The target was the sporulation protein YabP from Eubacteriales, or possibly one domain of it.

Target sequence: MFGFIKRLTKPRNENSLRFKQEMADRMNGKHIKYVTERENDSDIVIGHDGCIAVRNGELILLSDGVVKFRVNVADMTASELMSLEGVILSGPDLENGSIYRTVIAYYKYYR

The site comprised the target's N-terminal segment and a stretch of strands and loops bearing charged, aromatic and aliphatic side chains. The starting design was a 90-residue minibinder.

Starting sequence: EERYSIDLELKKEGDKWVVKGWIRKIGSDEPQKPFEIKNVPEGLKTPEEVAEWLVNFFEKRAKVLSYLNRYQNGEPVLSFIVANLPKLFQ

Predicted complex (target, then binder):
Amino acid sequence: MFGFIKRLTKPRNENSLRFKQEMADRMNGKHIKYVTERENDSDIVIGHDGCIAVRNGELILLSDGVVKFRVNVADMTASELMSLEGVILSGPDLENGSIYRTVIAYYKYYR
Amino acid sequence: EERYSIDLELKKEGDKWVVKGWIRKIGSDEPQKPFEIKNVPEGLKTPEEVAEWLVNFFEKRAKVLSYLNRYQNGEPVLSFIVANLPKLFQ
């Protein structure tokens, strides 16, 4: 059971490089149940199983045996869901010519 | 009781606030569903005022368990965990 958080004060700066590096360290090695992608007014499943790996300043999301999203940690936005079930990852996808994408990786084992 | 995770982006377009949201049932294997709140009062000037209005909006319509504002992609985001949410938002 997650704790109650009720806060409207200014949020911490999730765009700092330090925060992004901390998020990358936390996500490195996570096993993924499935991955979705936000496309305008939709959120669509794009892969099952997989993991997150971080190396050489890049975050790599593997699912269905292939790279679904690859981003420089310094260029990404990472925000865990309040439920702690997964993480929203945004940024220029290096696997697709740096096109900006938003994907959600749901953890296979959370808590 | 069924719980939902809601993420709201607060964006001012001209004199109106547009609140775009995504909702997901916690524990399900389903992706988020988009929705929008269009009836935000025009007299609100700051994202903080809109966030306060939104907390009140959801407190009147659901059992609000948690909420937190944060930033995603440089934009302010207000997130909720709720129970007893009306079908309209599901």

The binder's fifth strand paired with target Ile5 through Arg7, while its first three strands and the following loop lay against target Tyr34, Arg38, Asp41, Asp43 and Glu85. All structures and outcomes here were computed, and none was checked by experiment. Each variant carried one mutation of the incumbent, the best design up to that point.

With glutamate 30 to aspartate, the binder was predicted to hold the target more tightly. In the loop after the third strand, Glu30 had only grazed target Tyr34, whereas Asp30 made a backbone hydrogen bond to it. Binder Glu9 also gained a salt bridge with target Arg38, and binder Trp22 settled against target Asp41 and Ser42. The shorter side chain may have helped this region seat in the starting design. This variant became the incumbent.

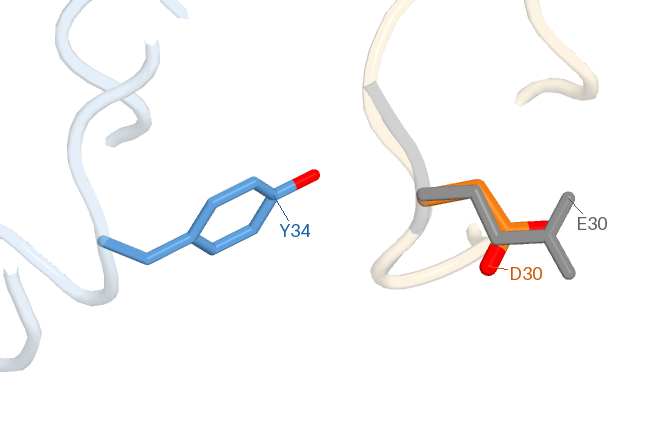
Glutamate 30 to aspartate beside target Tyr34, with the old side chain in gray, the new one in orange and the target in blue. These views use one predicted model apiece and draw its polar contacts as dashes; the description keeps to bonds found in a majority of the models.

The bottom line on glutamate 52 to glycine was far poorer predicted binding. Glu52, in the binder's first helix, had rested against target Leu8, which glycine hardly reached. Binder Trp22 also lost its packing with target Asp41 and Ser42. Glycine probably both removed a contact surface and loosened the helix. The incumbent stayed.

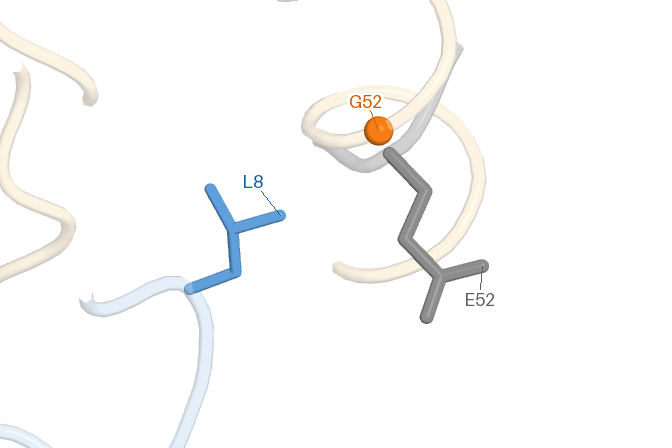
Glutamate 52 to glycine beside target Leu8.

The proline 31 to histidine variant was modelled as binding far worse and could not be placed reliably on the target. Binder Pro31 had nestled against target Thr36, Asp43 and Val45. Its compact ring likely set the loop's shape as well as fitting this patch, jobs poorly suited to a larger, polar histidine.

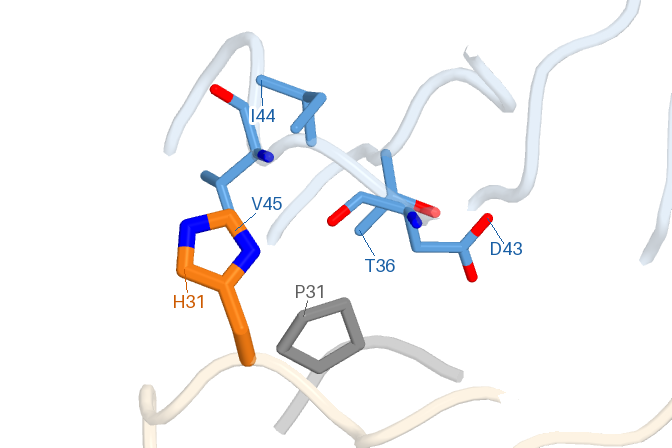
Proline 31 to histidine with target Thr36, Asp43, Ile44 and Val45.

The computed interaction suffered badly with lysine 20 to tyrosine. From the binder's second strand, Lys20 had formed a salt bridge with target Asp41 and a hydrogen bond to the backbone of target Asn40. The variant had no dependable bound arrangement, leaving it unclear whether the lost charge or the added ring was responsible.

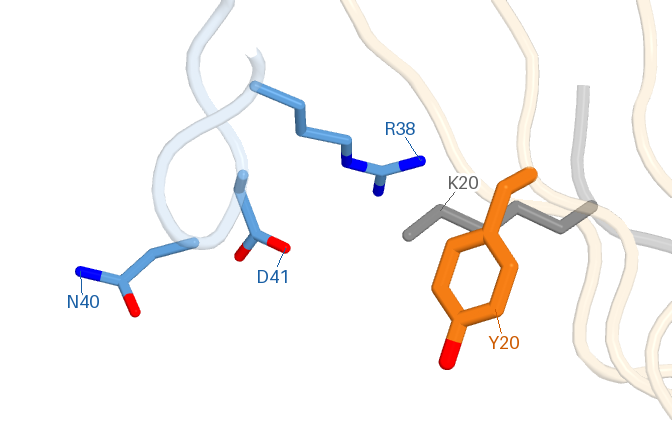
Lysine 20 to tyrosine with target Arg38, Asn40 and Asp41.

With glutamate 9 to tyrosine, the binder appeared to bind more tightly in the model. This first-strand position exchanged a salt bridge with target Arg38 for a hydrogen bond to the same residue. Binder Ser66 gained a hydrogen bond to the backbone of target Gly3, while binder Lys20 lost its salt bridge with target Asp41, suggesting that this charge pair was dispensable. Tyrosine may have offered the arginine a more rigid partner with a smaller cost of shedding water. The variant, carrying Tyr9 and Asp30, became the incumbent.

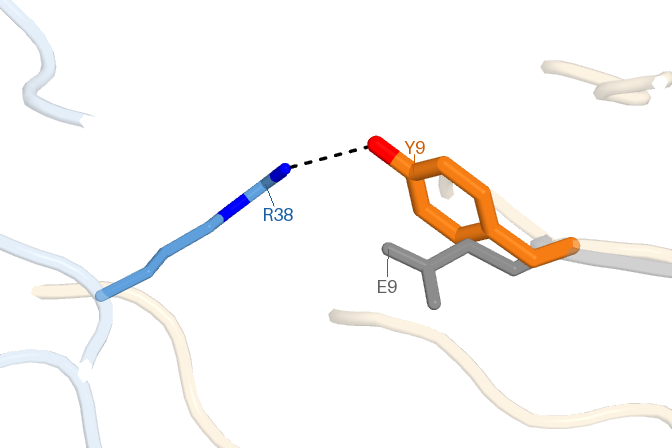
Glutamate 9 to tyrosine beside target Arg38.

The net result of serine 66 to tryptophan was poorer predicted binding. In the binder's fifth strand, Ser66 had hydrogen-bonded to the backbone of target Gly3 and Ile5. Tryptophan instead lay against target Phe2 and Met82. Binder Tyr67 lost its backbone pairing with target Arg7, and binder Ala51 and Val55 lost contact with target Leu8. The new hydrophobic contacts apparently did not compensate for disturbing the target's N-terminal segment.

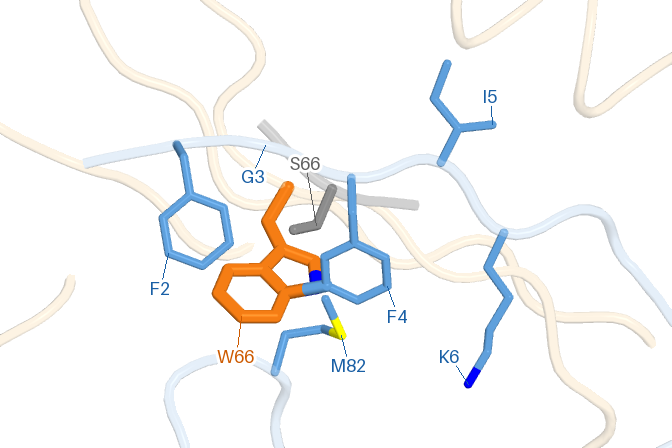
Serine 66 to tryptophan with target Phe2 through Lys6 and Met82.

As for the glutamine 32 to methionine variant, it was predicted to bind far worse. Binder Gln32 had hydrogen-bonded to target Arg38, made a backbone hydrogen bond to target Asp43, and leaned on target Asp43 and Ile104. With methionine in this loop position, no convincing complex emerged. Methionine is similar in size but lacks the amide, so polar bonding probably mattered here beyond filling space.

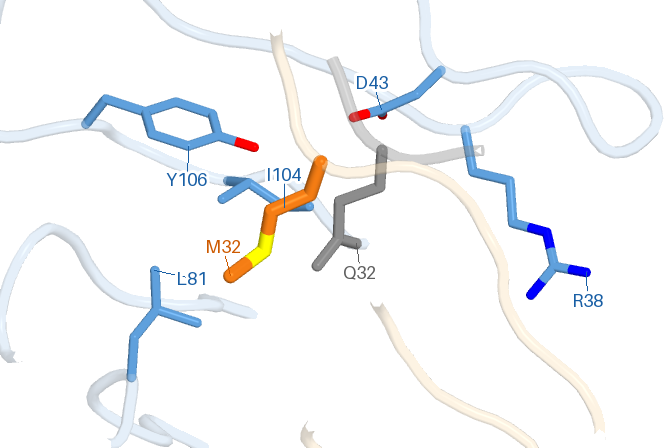
Glutamine 32 to methionine with target Arg38, Asp43, Leu81, Ile104 and Tyr106.

The modelled interaction between the target and the tryptophan 22 to aspartate variant suffered. On the binder's third strand, Trp22 had covered target Arg38, Asp41, Ser42 and Asp43, whereas aspartate made only a salt bridge with that arginine. Binder Tyr9 and Gln32 both lost their hydrogen bonds to target Arg38, although binder Tyr71 picked up contacts with target Arg12 and Asn13. A complementary charge seemed a poor substitute for the broad indole ring.

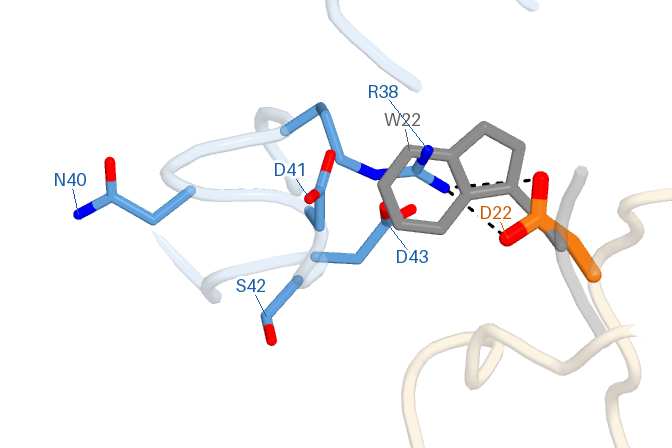
Tryptophan 22 to aspartate with target Arg38 and Asn40 through Asp43.

With arginine 24 to serine, the binder was expected to bind much less tightly. Arg24, also on the binder's third strand, had made a hydrogen bond to target Tyr34, a salt bridge with target Glu85 and a packing contact with target Tyr106. The variant's position on the target was uncertain. Serine presumably lacked both the reach and the charge to join those partners.

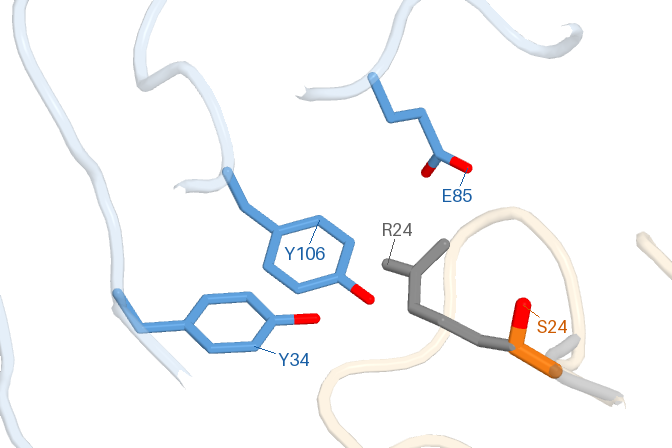
Arginine 24 to serine, overlaid on the incumbent's pose, with target Tyr34, Glu85 and Tyr106.

The verdict on tryptophan 22 to glutamine was far poorer computed binding. The ring that had spanned target Arg38 and Asp41 through Asp43 was gone, and no trustworthy binding geometry remained. Both smaller polar replacements had now fallen short, pointing to a need for the large aromatic surface. Aspartate may have fared less badly because of its salt bridge.

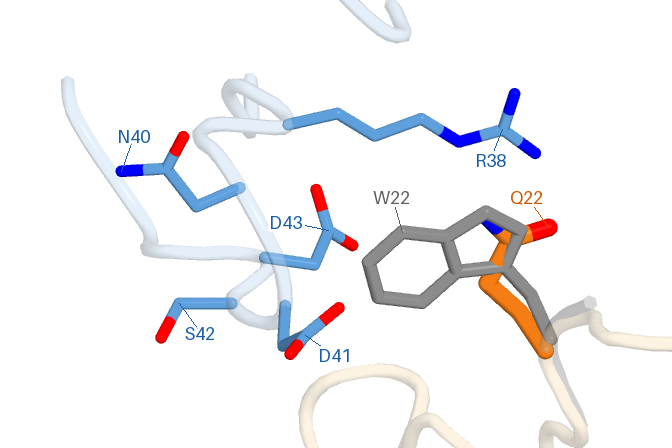
Tryptophan 22 to glutamine, overlaid on the incumbent's pose, with target Arg38 and Asn40 through Asp43.

The arginine 70 to lysine variant was predicted to bind about as well as the incumbent. In the binder's fifth strand, Arg70 had hydrogen-bonded to target Ser79 and the backbone of target Glu80, and lysine kept only the first bond. Either long, positive side chain seemed adequate. The mutation was not carried forward.

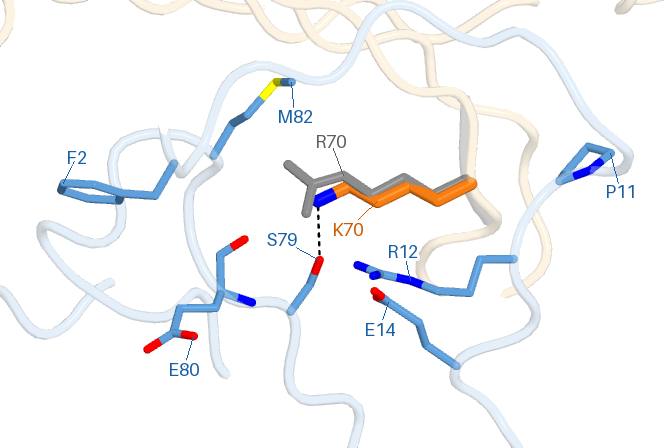
Arginine 70 to lysine with nearby target residues including Arg12, Glu14, Ser79 and Glu80.

The predicted interaction weakened with valine 64 to alanine. Binder Val64 had made a backbone hydrogen bond to target Lys6, while alanine merely brushed target Phe4. Further along the fifth strand, binder Ser66 lost its bonds to target Gly3 and Ile5, and binder Tyr67 lost its pairing with target Ile5. Branched valine favors strand geometry more than alanine does, so it may have kept the backbone aligned for these bonds.

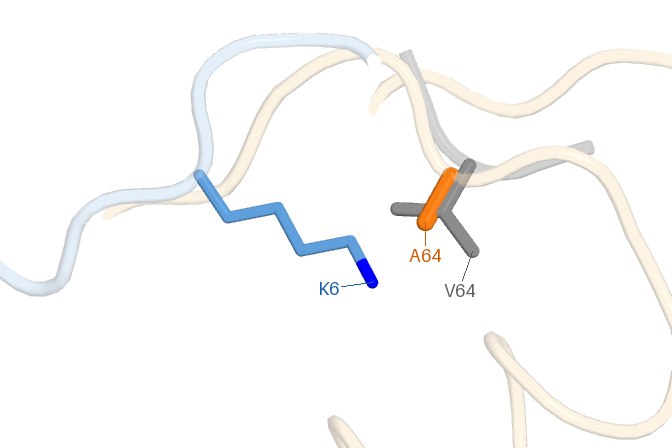
Valine 64 to alanine beside target Lys6.

With glycine 27 to tyrosine, the modelled binder held the target far less tightly. Gly27, in the binder's loop, had made a backbone hydrogen bond to target Glu85, and the variant found no well-defined placement. The loop may have needed a backbone turn favored by glycine, or there may have been no room for a ring.

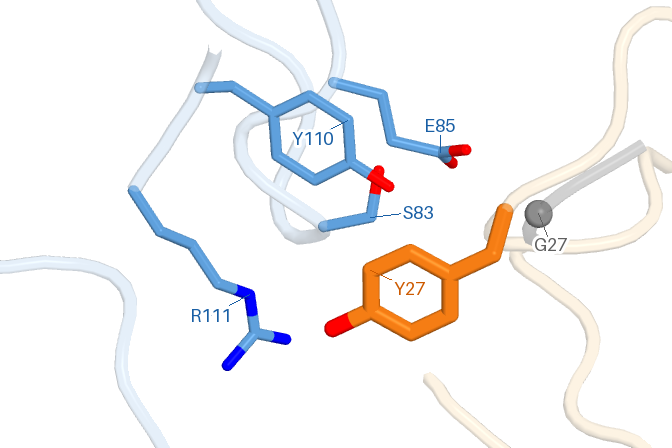
Glycine 27 to tyrosine, overlaid on the incumbent's pose, with target Ser83, Glu85, Tyr110 and Arg111.

The bottom line on glutamate 48 to glutamine was essentially unchanged predicted binding. Glu48, in the binder's first helix, had no lasting target contact, whereas glutamine hydrogen-bonded to the backbone of target Leu8. Among other shifts, binder Arg70 touched target Glu14 but also approached the like-charged target Arg12. These effects may have been small or may have cancelled, and the incumbent stayed.

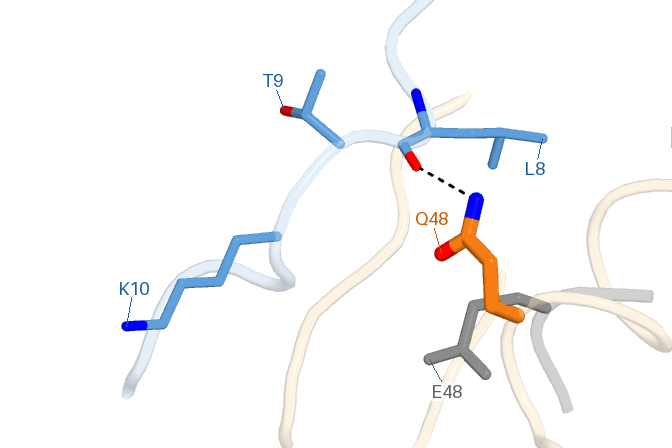
Glutamate 48 to glutamine with target Leu8, Thr9 and Lys10.

The alanine 51 to tryptophan variant also bound about the same in the model. Both side chains met target Leu8 from the binder's first helix, while binder Gln72 lost its hydrogen bond to target Ser79 in the variant. The position seemed to have room for bulk, but the ring found no additional partner and was not kept.

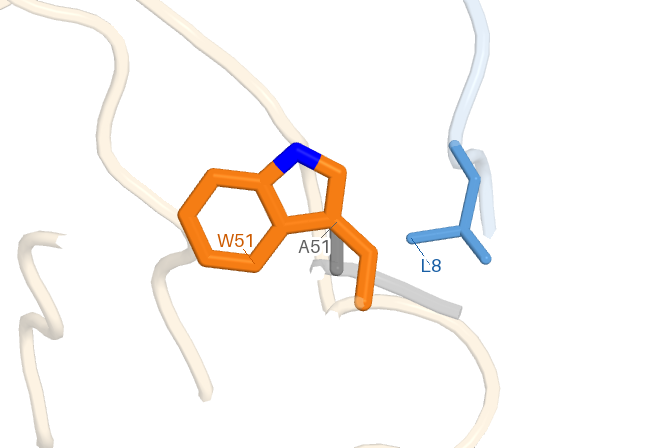
Alanine 51 to tryptophan beside target Leu8.

The computed interaction suffered severely with arginine 24 to isoleucine. The arginine's contacts with target Tyr34, Glu85 and Tyr106 gave way to a complex too uncertain to interpret. A hydrophobic, strand-favoring residue had fallen far short just as serine had, strengthening the inference that this position needed length, positive charge and hydrogen-bond donors.

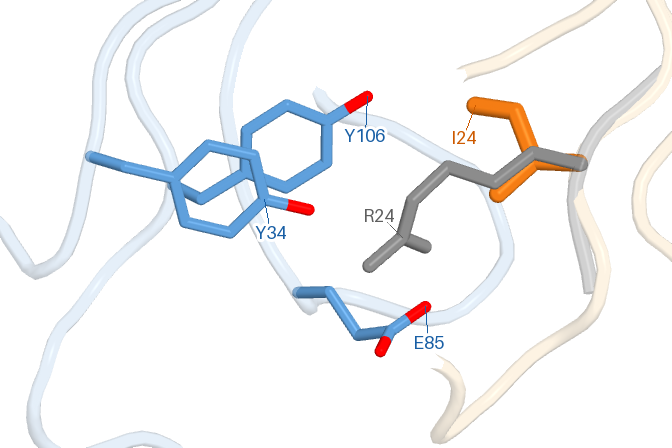
Arginine 24 to isoleucine, overlaid on the incumbent's pose, with target Tyr34, Glu85 and Tyr106.

With isoleucine 26 to arginine, the binder was predicted to bind much less tightly. Both residues rested on target Ser83 from the binder's loop, so the local contact did not explain the drop. The losses lay elsewhere: binder Val55 left target Leu8, binder Glu59 lost its salt bridge with target Lys6, and binder Ser66 lost its bond to target Gly3. The long, charged side chain may have shifted how the binder sat.

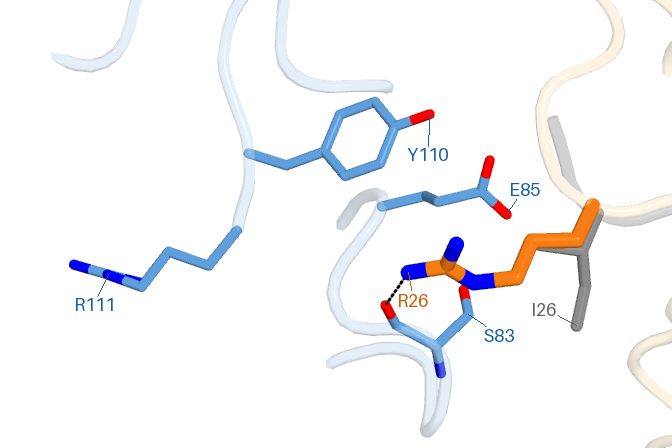
Isoleucine 26 to arginine with target Ser83, Glu85, Tyr110 and Arg111.

The upshot of leucine 68 to phenylalanine was poorer modelled binding. Leu68, in the binder's fifth strand, had lain against target Met82. Phenylalanine kept that contact and added target Arg7, but hydrogen bonds disappeared between binder Ser66 and target Gly3 and between binder Gln72 and target Ser79. The stiffer, larger ring probably crowded the neighboring contacts.

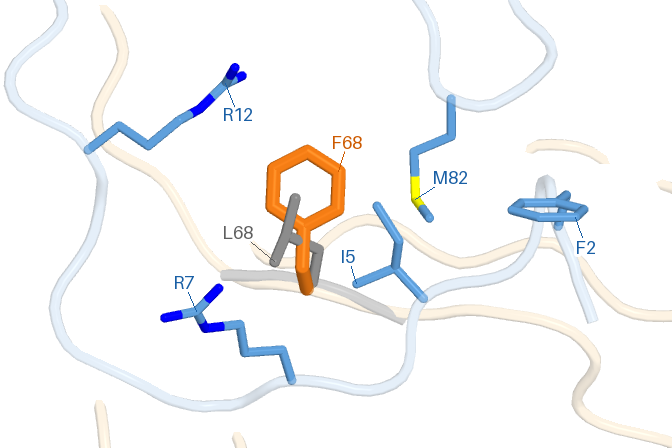
Leucine 68 to phenylalanine with target Phe2, Ile5, Arg7, Arg12 and Met82.

The aspartate 30 to glutamate variant, which restored the starting loop residue, was predicted to bind about the same. This time glutamate kept the backbone hydrogen bond to target Tyr34, although binder Asn69 lost its bond to the backbone of target Thr9. With binder Tyr9 present, the loop apparently did not need the shorter acid to seat. The incumbent kept Asp30.

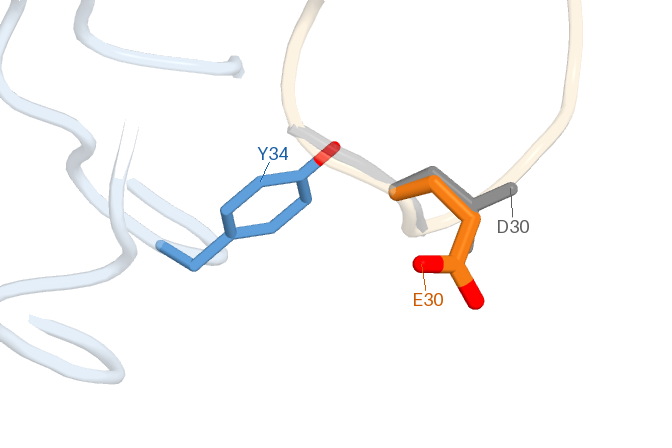
Aspartate 30 to glutamate beside target Tyr34.

The best design overall combined glutamate 30 to aspartate with glutamate 9 to tyrosine. Its predicted binding was far better than that of the starting design, and its interface was modelled with confidence.

Final sequence: EERYSIDLYLKKEGDKWVVKGWIRKIGSDDPQKPFEIKNVPEGLKTPEEVAEWLVNFFEKRAKVLSYLNRYQNGEPVLSFIVANLPKLFQ

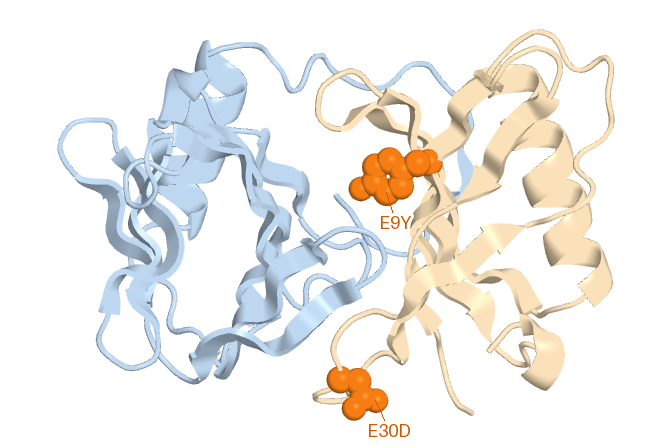
The whole final complex, with the target in pale blue, the binder in pale orange and the mutated binder side chains Tyr9 and Asp30 as orange spheres.

Taken together, the predictions favored a binder that held two regions of YabP. Around target Arg38 and Asp43, they favored a broad aromatic ring at binder position 22, a hydrogen-bonding amide at 32, and tyrosine over glutamate at 9. Target Tyr34, Glu85 and Tyr106 were best served by the long, positive binder Arg24. The binder's intervening loop did best with Ile26, Gly27 and Pro31, while either acid served at position 30 once Tyr9 was present.

Along the target's N-terminal segment, the predictions favored an undisturbed partner strand in the binder, with branched Val64, small polar Ser66, backbone pairing through Tyr67, and aliphatic Leu68 against target Met82. Beside target Leu8, binder Glu52 was much preferred to glycine, whereas binder positions 48 and 51 tolerated the substitutions tried, as did position 70 near target Ser79. The predictions argued against adding bulky rings at binder positions 20, 27, 66 or 68, shrinking binder Trp22 or Arg24, and gaining a new side-chain contact at the cost of the surrounding hydrogen bonds.